Engineer: What surface does this antibody Fv cover on its target, a bacterial DUF1877 family protein?

Analyst: An acidic loop and the neighbouring helices, which mix hydrophobic and charged side chains. All structures and binding outcomes here are predictions, with no measurements behind them.

Engineer: The target sequence is: MGILTNIVAAEEDEIAAIGESLRPVDEWSGIERRGIDTAKIATLHCLLTGDEFEEAIGAYEPVYVADEGAVVLRIADEVMERLATLDEDALDLVAGELAATEEYELEQWDAEDVQALVMDLADLARLADSQGQSLFVWMHPLLT

The starting Fv is: VH: QVQLQESGPGLVKPSETLSLTCTVSGYSIIIDYKLNWIRQPFGKGLEWMGYINSDGKTNFNPSLKNRVTISRDTSKNQFSLKLSSVTAADTAVYYCARYGFLDPALYWGQGTTVTVSS VL: DIQMTQSPSSLSASVGDRVTITCRASQDISRFLNWYQQKPGKAPKLLIYYAKKLESGVPSRFSGSGSGTDYTFTISSLQPEDIATYFCQQRYSRSYTFGGGTKLEIK

Predicted starting complex, target first:
């Protein structure tokens, strides 16, 4: 029991469709993980942009809330840009620092899982950038 | 090797404007997240004055914000502090300091002493 | 602003002693806390970041711990070159604040 997270590349006018979807990665290019919440997204935002956590967490108000409880966040443009443009050595450093943060360490994400997440997000961000799209985080309070 | 060096007058008269420059060597300040000014009055603790971020926006300590200006000149790889209407209470060591890419903390310059006296 | 309460304000210890300094934040800062060493006449130098991570080149006798509002800095075996003032700093919010500092002297 926890949350199911889909992070997808999509157009701005597709936000509602994402929020109403049962599993966005079935329709949009993206990744699926368990347990990525707003605080974890804000932590990544801090590392990629140099902003402070208080400001980062406040920037992630939901852009959609579905009746059945799914929540959609929009990943900030500067976060997507950094993911799309940083090279592999820089992304590896980001992943290492991210794994050491309270939001990931307390939930016992190991360094390899964090590295895989960051690299997959970078690939997705490059795809979204190449197509003039944005990244959206769909979170659902779910079952297994 | 990255270095920060503060420069400016060591003596400023009351009611005038204190003006300091931080010269950064070793890489371009365009990539730094935040470029900061911090001061330490003699015998006291450290006081953050403000920063200028990578997109040129500023954030200032509320207690100083009406008197502080921070700017940068990326062509000279410098950023600057102006503090208006100084008094003897502004006598301090002034540090520039940066948060660079993925730096979790401030990396400090050498410091320069500014005395406000008639 | 997030207030950082650092104690003690001064401390004398002998070479080889274990030294402990604390900082308390007025709210949860989620380990966004750094420890700096400032030797006499010098600028502050980073020792510890993210509450417990040792900066490259910093001796292993220095360590940090804590979470939430309460943070601790430790020197496991004090050396003569550790004469300095030590500061904590929070980076949880954009309005950075520092602890009042701890002046460490050797007996």
């Amino acid at each position: 029991m926890g949350i199911l997270t889909n992070i997808v590349a999509a157009e701005e006018d597709e936000i509602a469709a994402i929020g109403e979807s049962l599993r966005p990665v079935d329709e949009w290019s993206g990744i699926e993980r368990r347990g990525i919440d707003t605080a974890k997204i804000a932590t990544l935002h801090c590392l990629l942009t140099g902003d402070e956590f208080e400001e980062a967490i406040g920037a992630y108000e939901p852009v959609y809330v579905a009746d059945e409880g799914a929540v959609v966040l929009r990943i900030a443009d500067e976060v997507m840009e950094r993911l799309a443009t940083l090279d592999e050595d820089a992304l590896d450093l980001v992943a290492g620092e991210l794994a050491a943060t309270e939001e990931y360490e307390l939930e016992q994400w190991d360094a390899e899982d964090v590295q895989a997440l960051v690299m997959d997000l970078a690939d997705l961000a490059r795809l979204a950038d190449s197509q003039g799209q944005s990244l959206f985080v769909w979170m659902h309070p779910l079952l297994t | 090797q990255v270095q920060l060096q503060e420069s400016g007058p060591g003596l400023v008269k009351p009611s005038e404007t204190l003006s300091l420059t931080c010269t950064v060597s070793g890489y371009s300040i365009i990539i730094d997240y935040k470029l900061n000014w911090i001061r330490q009055p003699f015998g006291k603790g450290l006081e953050w004055m403000g920063y200028i971020n990578s997109d040129g926006k500023t954030n200032f300590n509320p207690s100083l914000k009406n008197r502080v200006t921070i700017s940068r000149d990326t062509s000279k790889n410098q950023f600057s502090l102006k503090l208006s209407s100084v008094t003897a209470a502004d006598t301090a060591v002034y540090y520039c300091a940066r948060y660079g890419f993925l730096d979790p903390a401030l990396y400090w310059g050498q410091g320069t002493t500014v005395t406000v006296s008639s | 602003d997030i207030q950082m309460t650092q104690s003690p304000s001064s401390l004398s210890a002998s070479v080889g002693d274990r030294v402990t300094i604390t900082c308390r934040a007025s709210q949860d800062i989620s380990r966004f806390l750094n420890w700096y060493q400032q030797k006499p006449g010098k600028a502050p130098k980073l020792l510890i970041y993210y509450a417990k991570k040792l900066e490259s080149g910093v001796p292993s006798r220095f360590s940090g711990s804590g979470s939430g509002t309460d943070y601790t800095f430790t020197i496991s075996s004090l050396q003569p070159e550790d004469i300095a003032t030590y500061f904590c700093q929070q980076r949880y919010s954009r309005s950075y604040t520092f602890g009042g500092g701890t002046k460490l002297e050797i007996k």

Numbering is sequential along each chain. H: and L: mark the binder's heavy and light chains, and unprefixed residues are the target's. Each variant builds on the template, the best design so far.

Is H:L102Y+L:Y92W expected to enhance or reduce affinity?

Analyst: It is expected to reduce it sharply. In the template, H:L102 in CDR-H3 rests against L47, L93 and V94, while L:Y92 in CDR-L3 lies along F53 and E54, making backbone hydrogen bonds. The variant has no reliable pose. Both swaps add bulk, so crowding is plausible at either site.

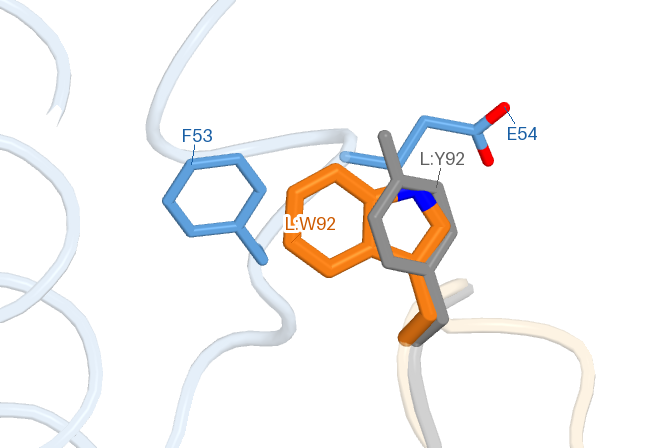
L:Y92W overlaid on the template's pose near F53 and E54, with the old side chain gray, the new one orange and target residues blue. Dashes in these pictures mark polar contacts in a single prediction; the text follows the consensus of the predictions, so the two can differ.

Engineer: Does L:S93R give the target a stronger partner?

Analyst: No, a much weaker one is predicted. L:S93 touches E54, and with arginine the complex becomes uncertain. A positive charge looks suited to this acidic stretch, but the long side chain may not fit.

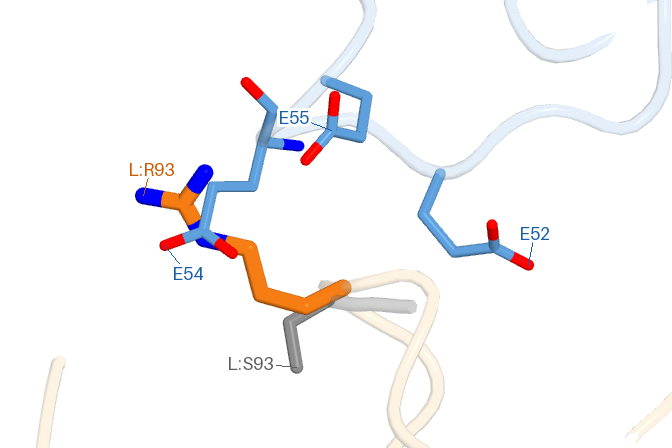
L:S93R overlaid on the template's pose near E52, E54 and E55.

Engineer: True or false: H:L102W+L:Y92R changes binding very little.

Analyst: False; predicted binding deteriorates badly. No dependable pose emerges. Tryptophan may overfill the leucine's hydrophobic site, and arginine removes the ring lying against F53, but their effects can't be separated.

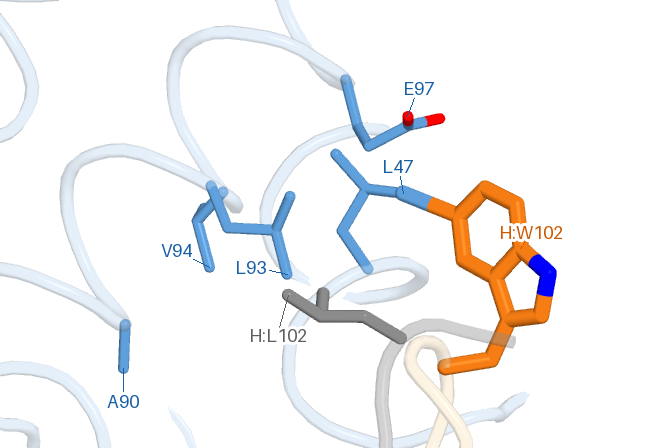
H:L102W near L47, L93 and V94.

Engineer: Does L:F32V+L:Y96I make the Fv bind better?

Analyst: No, it is modelled to bind far worse. L:F32 in CDR-L1 leans on F53, and L:Y96 in CDR-L3 both touches and hydrogen-bonds to E52. The variant finds no convincing placement. Its shorter side chains may fall short of the target, and isoleucine cannot supply that hydrogen bond.

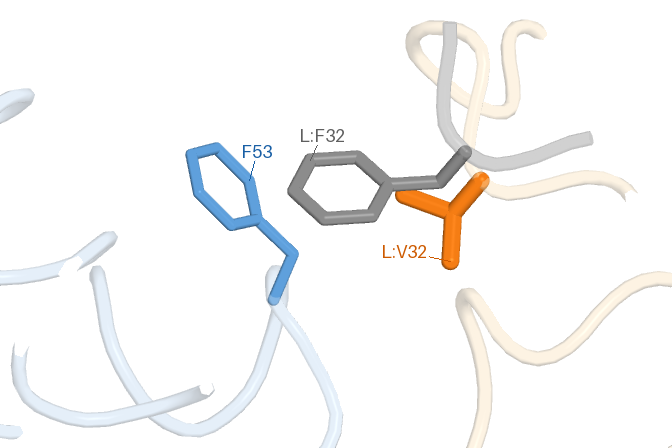
L:F32V near F53.

Engineer: Should H:L102R raise or lower affinity?

Analyst: The prediction is a steep drop. The pose becomes unreliable from this swap alone, probably because a long, charged side chain suits the greasy patch of L47, L93 and V94 poorly.

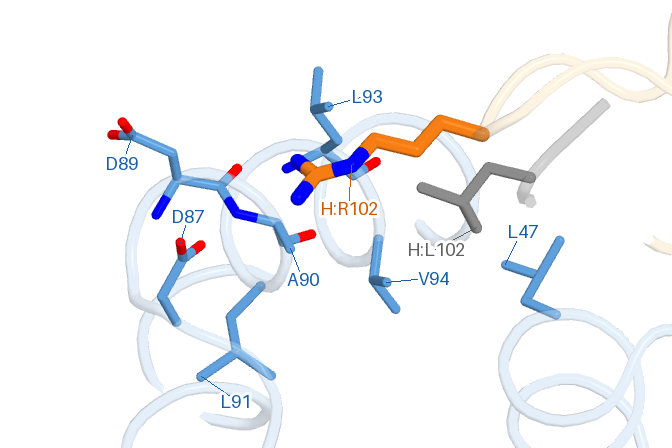
H:L102R overlaid on the template's pose near L47, L93 and V94.

Engineer: Is L:F32Y+L:Y92F a stronger partner than the template?

Analyst: Yes, it is predicted to be stronger, and it becomes the template. L:Y32 still meets F53. L:F92 still lies against F53 and E54, keeping the backbone hydrogen bond to E54 only. Elsewhere, L:K53 gains a salt bridge to E105, while L:R91 loses its hydrogen bond to G50 and L:S93 leaves E54. Retaining both rings probably preserves the fit, but these mixed changes don't explain the gain.

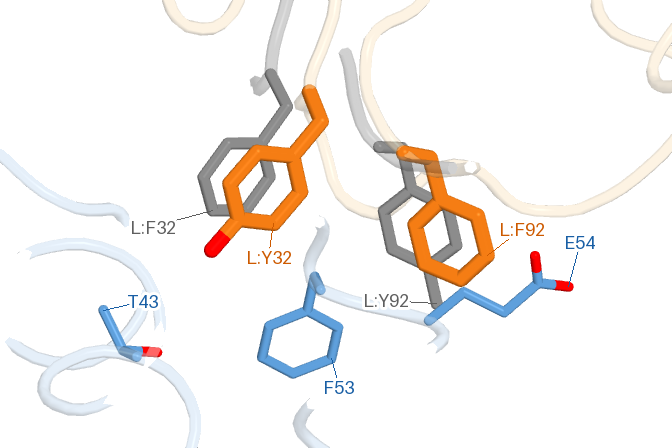
L:F32Y and L:Y92F near F53 and E54.

Engineer: True or false: H:S54F+L:R31N leaves binding much as it is.

Analyst: False; computed binding improves, and both swaps carry forward. H:S54 in CDR-H2 has no lasting contact, whereas phenylalanine reaches T49, E78 and R82. H:I31 also gains a backbone hydrogen bond to R82 and touches L86. In CDR-L1, asparagine gives up L:R31's salt bridge to E102, and L:Y50 loses its contacts with T101 and E102. The added heavy-chain packing may outweigh those losses, though neither swap is seen alone.

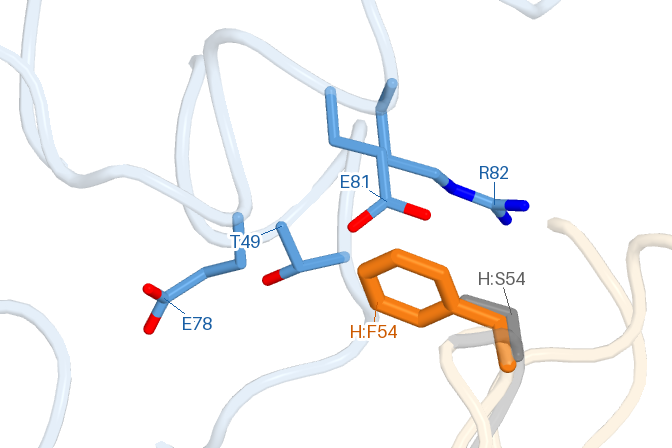
H:S54F near T49, E78 and R82, with the old binder overlaid on the new pose.

Engineer: Does binding go up with H:Y99R+H:D103N?

Analyst: No, it is predicted to go down, so the template stays. In CDR-H3, H:Y99 rests on G50, while arginine hydrogen-bonds to that backbone and forms a salt bridge with E52. H:103 has no steady target contact either way. H:I31 loses its hold on R82 and L86, which may offset the new bonds, but this pair can't show which swap is responsible.

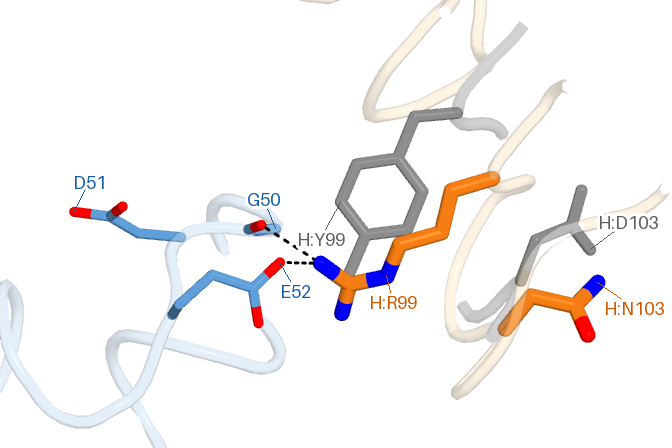
H:Y99R and H:D103N with G50, D51 and E52.

Engineer: Is L:Y96K likely to enhance or reduce affinity?

Analyst: A large reduction is expected. Tyrosine touches and hydrogen-bonds to E52, but lysine makes no stable contact despite its complementary charge. The salt bridges from H:K34 to E52 and L:R94 to D51 also disappear. The rigid ring may help organise this polar cluster.

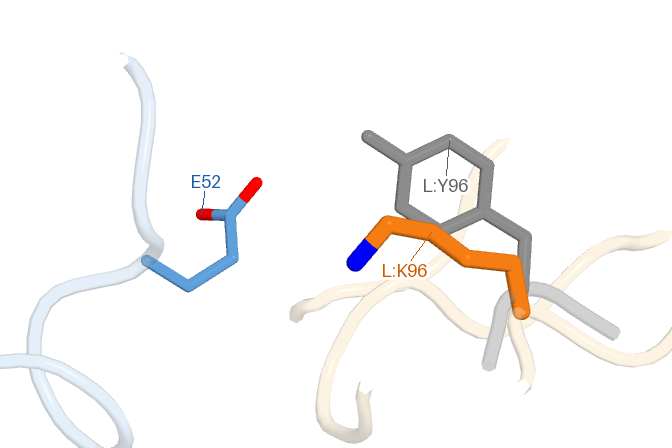
L:Y96K near E52.

Engineer: Does H:D103N alone make a stronger partner?

Analyst: No, a far weaker one in the prediction. The pose becomes uncertain even though H:D103 has no steady contact with the target, so contacts don't explain it. The aspartate might support the shape of CDR-H3.

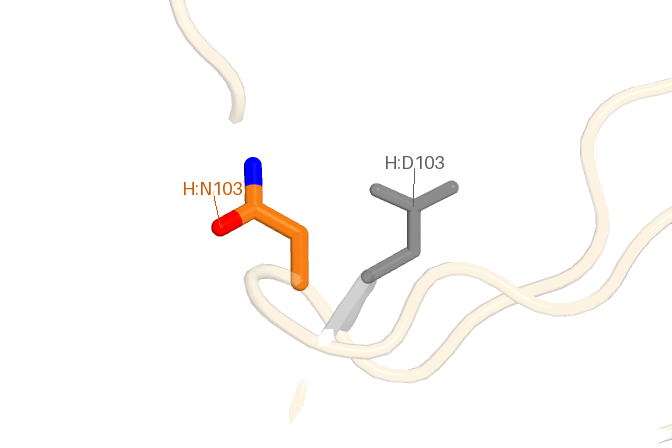
H:D103N overlaid on the template's pose, with no target residue close enough to draw.

Engineer: True or false: H:F101L makes little difference to binding.

Analyst: False; modelled binding falls sharply. H:F101 in CDR-H3 spans R82, L86, A90 and V94, and leucine yields no trustworthy pose. Hydrophobicity alone seems insufficient; the site probably needs the broad, flat ring.

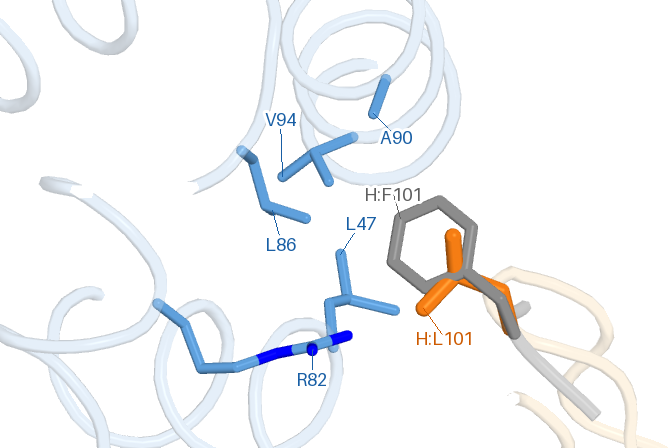
H:F101L near R82, L86, A90 and V94.

Engineer: Does H:L102F+L:S95N bind better?

Analyst: No, it is predicted to bind much worse. H:L102 in this template touches L93, V94 and E97, but phenylalanine keeps only L93, and H:I31 loses R82 and L86. L:95 in CDR-L3 has no steady contact before or after. The ring may seat poorly, consistent with the other large replacements at H:102, though L:S95N could contribute.

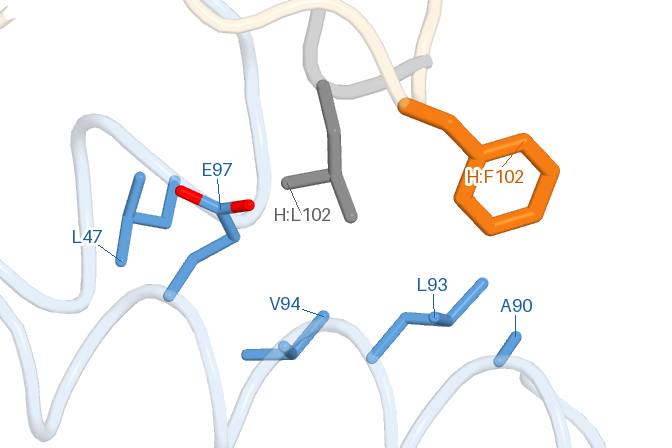
H:L102F near L93, V94 and E97.

Engineer: Which way should H:Y33L+H:F54Y move affinity?

Analyst: It is expected to fall a long way. H:Y33 in CDR-H1 hydrogen-bonds to the L47 backbone and covers L47, T49 and G50, while H:F54 meets T49, E78 and R82. The variant has no credible pose. Leucine lacks both ring and hydroxyl, and the added hydroxyl at H:54 might crowd its site; either could matter.

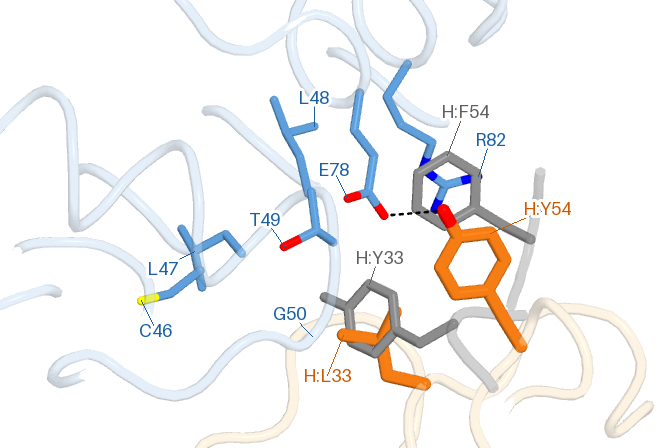
H:Y33L and H:F54Y near L47, T49, G50, E78 and R82.

Engineer: Does H:Y99R alone give the target a stronger partner?

Analyst: Yes, a stronger one is predicted, and it becomes the template. Arginine keeps tyrosine's contact with G50, adding a hydrogen bond to that backbone and a salt bridge to E52. L:Q27 also gains a hydrogen bond to E54, L:F92 regains its backbone bond to F53, and L:S93 returns to E54. Arginine's reach and charge appear to suit the acidic loop, which points to H:D103N as the liability in the earlier pair.

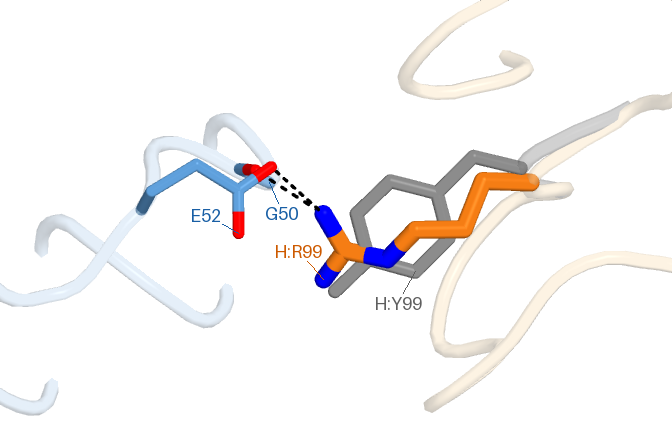
H:Y99R near G50 and E52.

Engineer: True or false: H:Y33R+H:R99G hardly alters binding.

Analyst: False; computed binding deteriorates greatly. No well-defined pose remains. Glycine removes the side chain that engages G50 and E52, and arginine at H:33 probably cannot copy tyrosine's flat fit over L47 and T49. Their shares are unresolved.

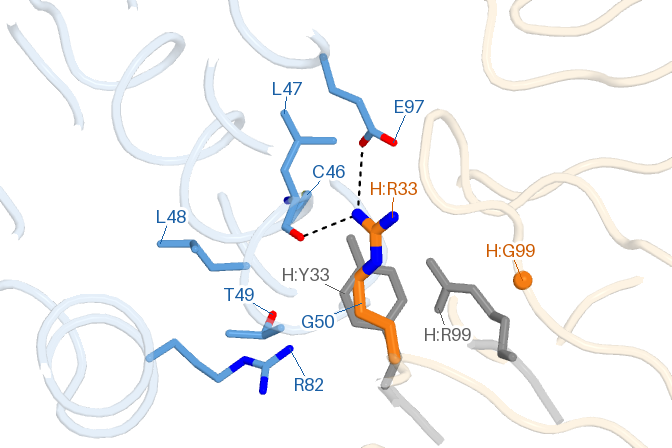
H:Y33R and H:R99G near L47, T49 and G50.

Engineer: Does H:Y33G+L:Y96V improve binding?

Analyst: No, predicted binding is far worse. Neither small residue holds a target contact, so the tyrosines' packing and hydrogen bonds to L47 and E52 vanish. H:I31 loses its contacts and H:F54 leaves T49. H:F101 now touches L48, T49 and G50, suggesting a shifted pose that fails to compensate.

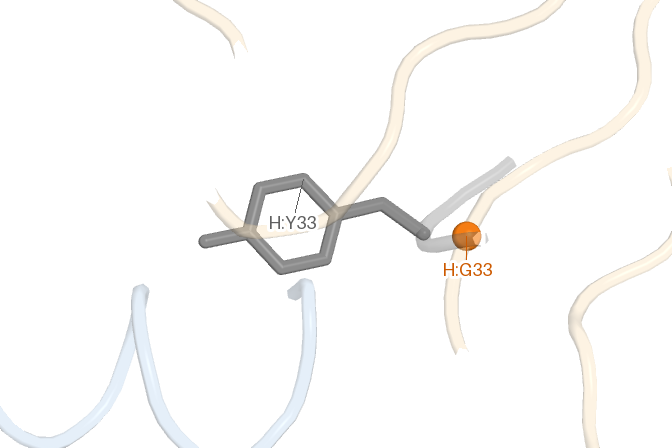
H:Y33G, with the old binder overlaid on the new pose and no target residue close enough to draw.

Engineer: Which design is best overall?

Analyst: The one carrying H:S54F+H:Y99R+L:R31N+L:F32Y+L:Y92F. It has a confidently modelled interface and is predicted to bind far better than the start.

Its sequence is: VH: QVQLQESGPGLVKPSETLSLTCTVSGYSIIIDYKLNWIRQPFGKGLEWMGYINFDGKTNFNPSLKNRVTISRDTSKNQFSLKLSSVTAADTAVYYCARRGFLDPALYWGQGTTVTVSS VL: DIQMTQSPSSLSASVGDRVTITCRASQDISNYLNWYQQKPGKAPKLLIYYAKKLESGVPSRFSGSGSGTDYTFTISSLQPEDIATYFCQQRFSRSYTFGGGTKLEIK

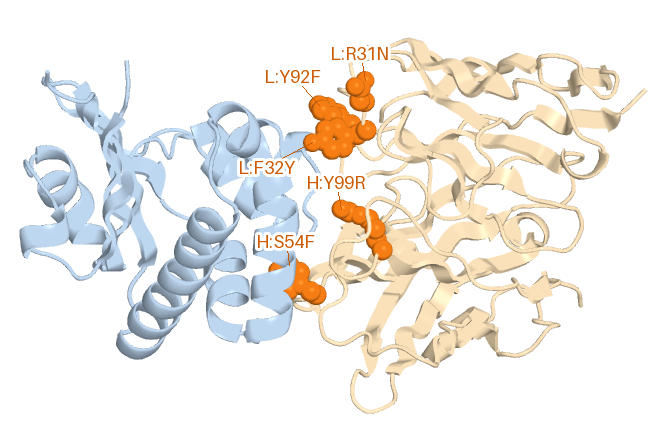
The final complex, with the target pale blue, the binder pale orange and side chains that differ from the start as orange spheres.

Engineer: What does this target want from a binder?

Analyst: On the helices, the predictions favor closely fitted hydrophobic groups: phenylalanine at H:101 against R82, L86, A90 and V94, and leucine at H:102 against L93 and V94. They also favor tyrosine at H:33, bonded to the L47 backbone, and aromatic rings at L:32 and L:92 beside F53. Phenylalanine at H:54 adds packing on T49 and R82, though its support comes from a paired swap.

At the acidic loop, they favor well-placed charges and hydrogen-bond donors. H:R99, L:R91 and L:Y96 converge on E52, while L:R94 pairs with D51. Only H:Y99R shows a predicted gain on its own.

They disfavor adding positive charge indiscriminately, as with L:S93R, L:Y96K or H:L102R, and shrinking H:F101. Variants that enlarge H:102 or replace H:Y33 or L:Y96 all fare badly, though most include a second swap. They also favor keeping H:D103, which matters despite making no steady contact with the target.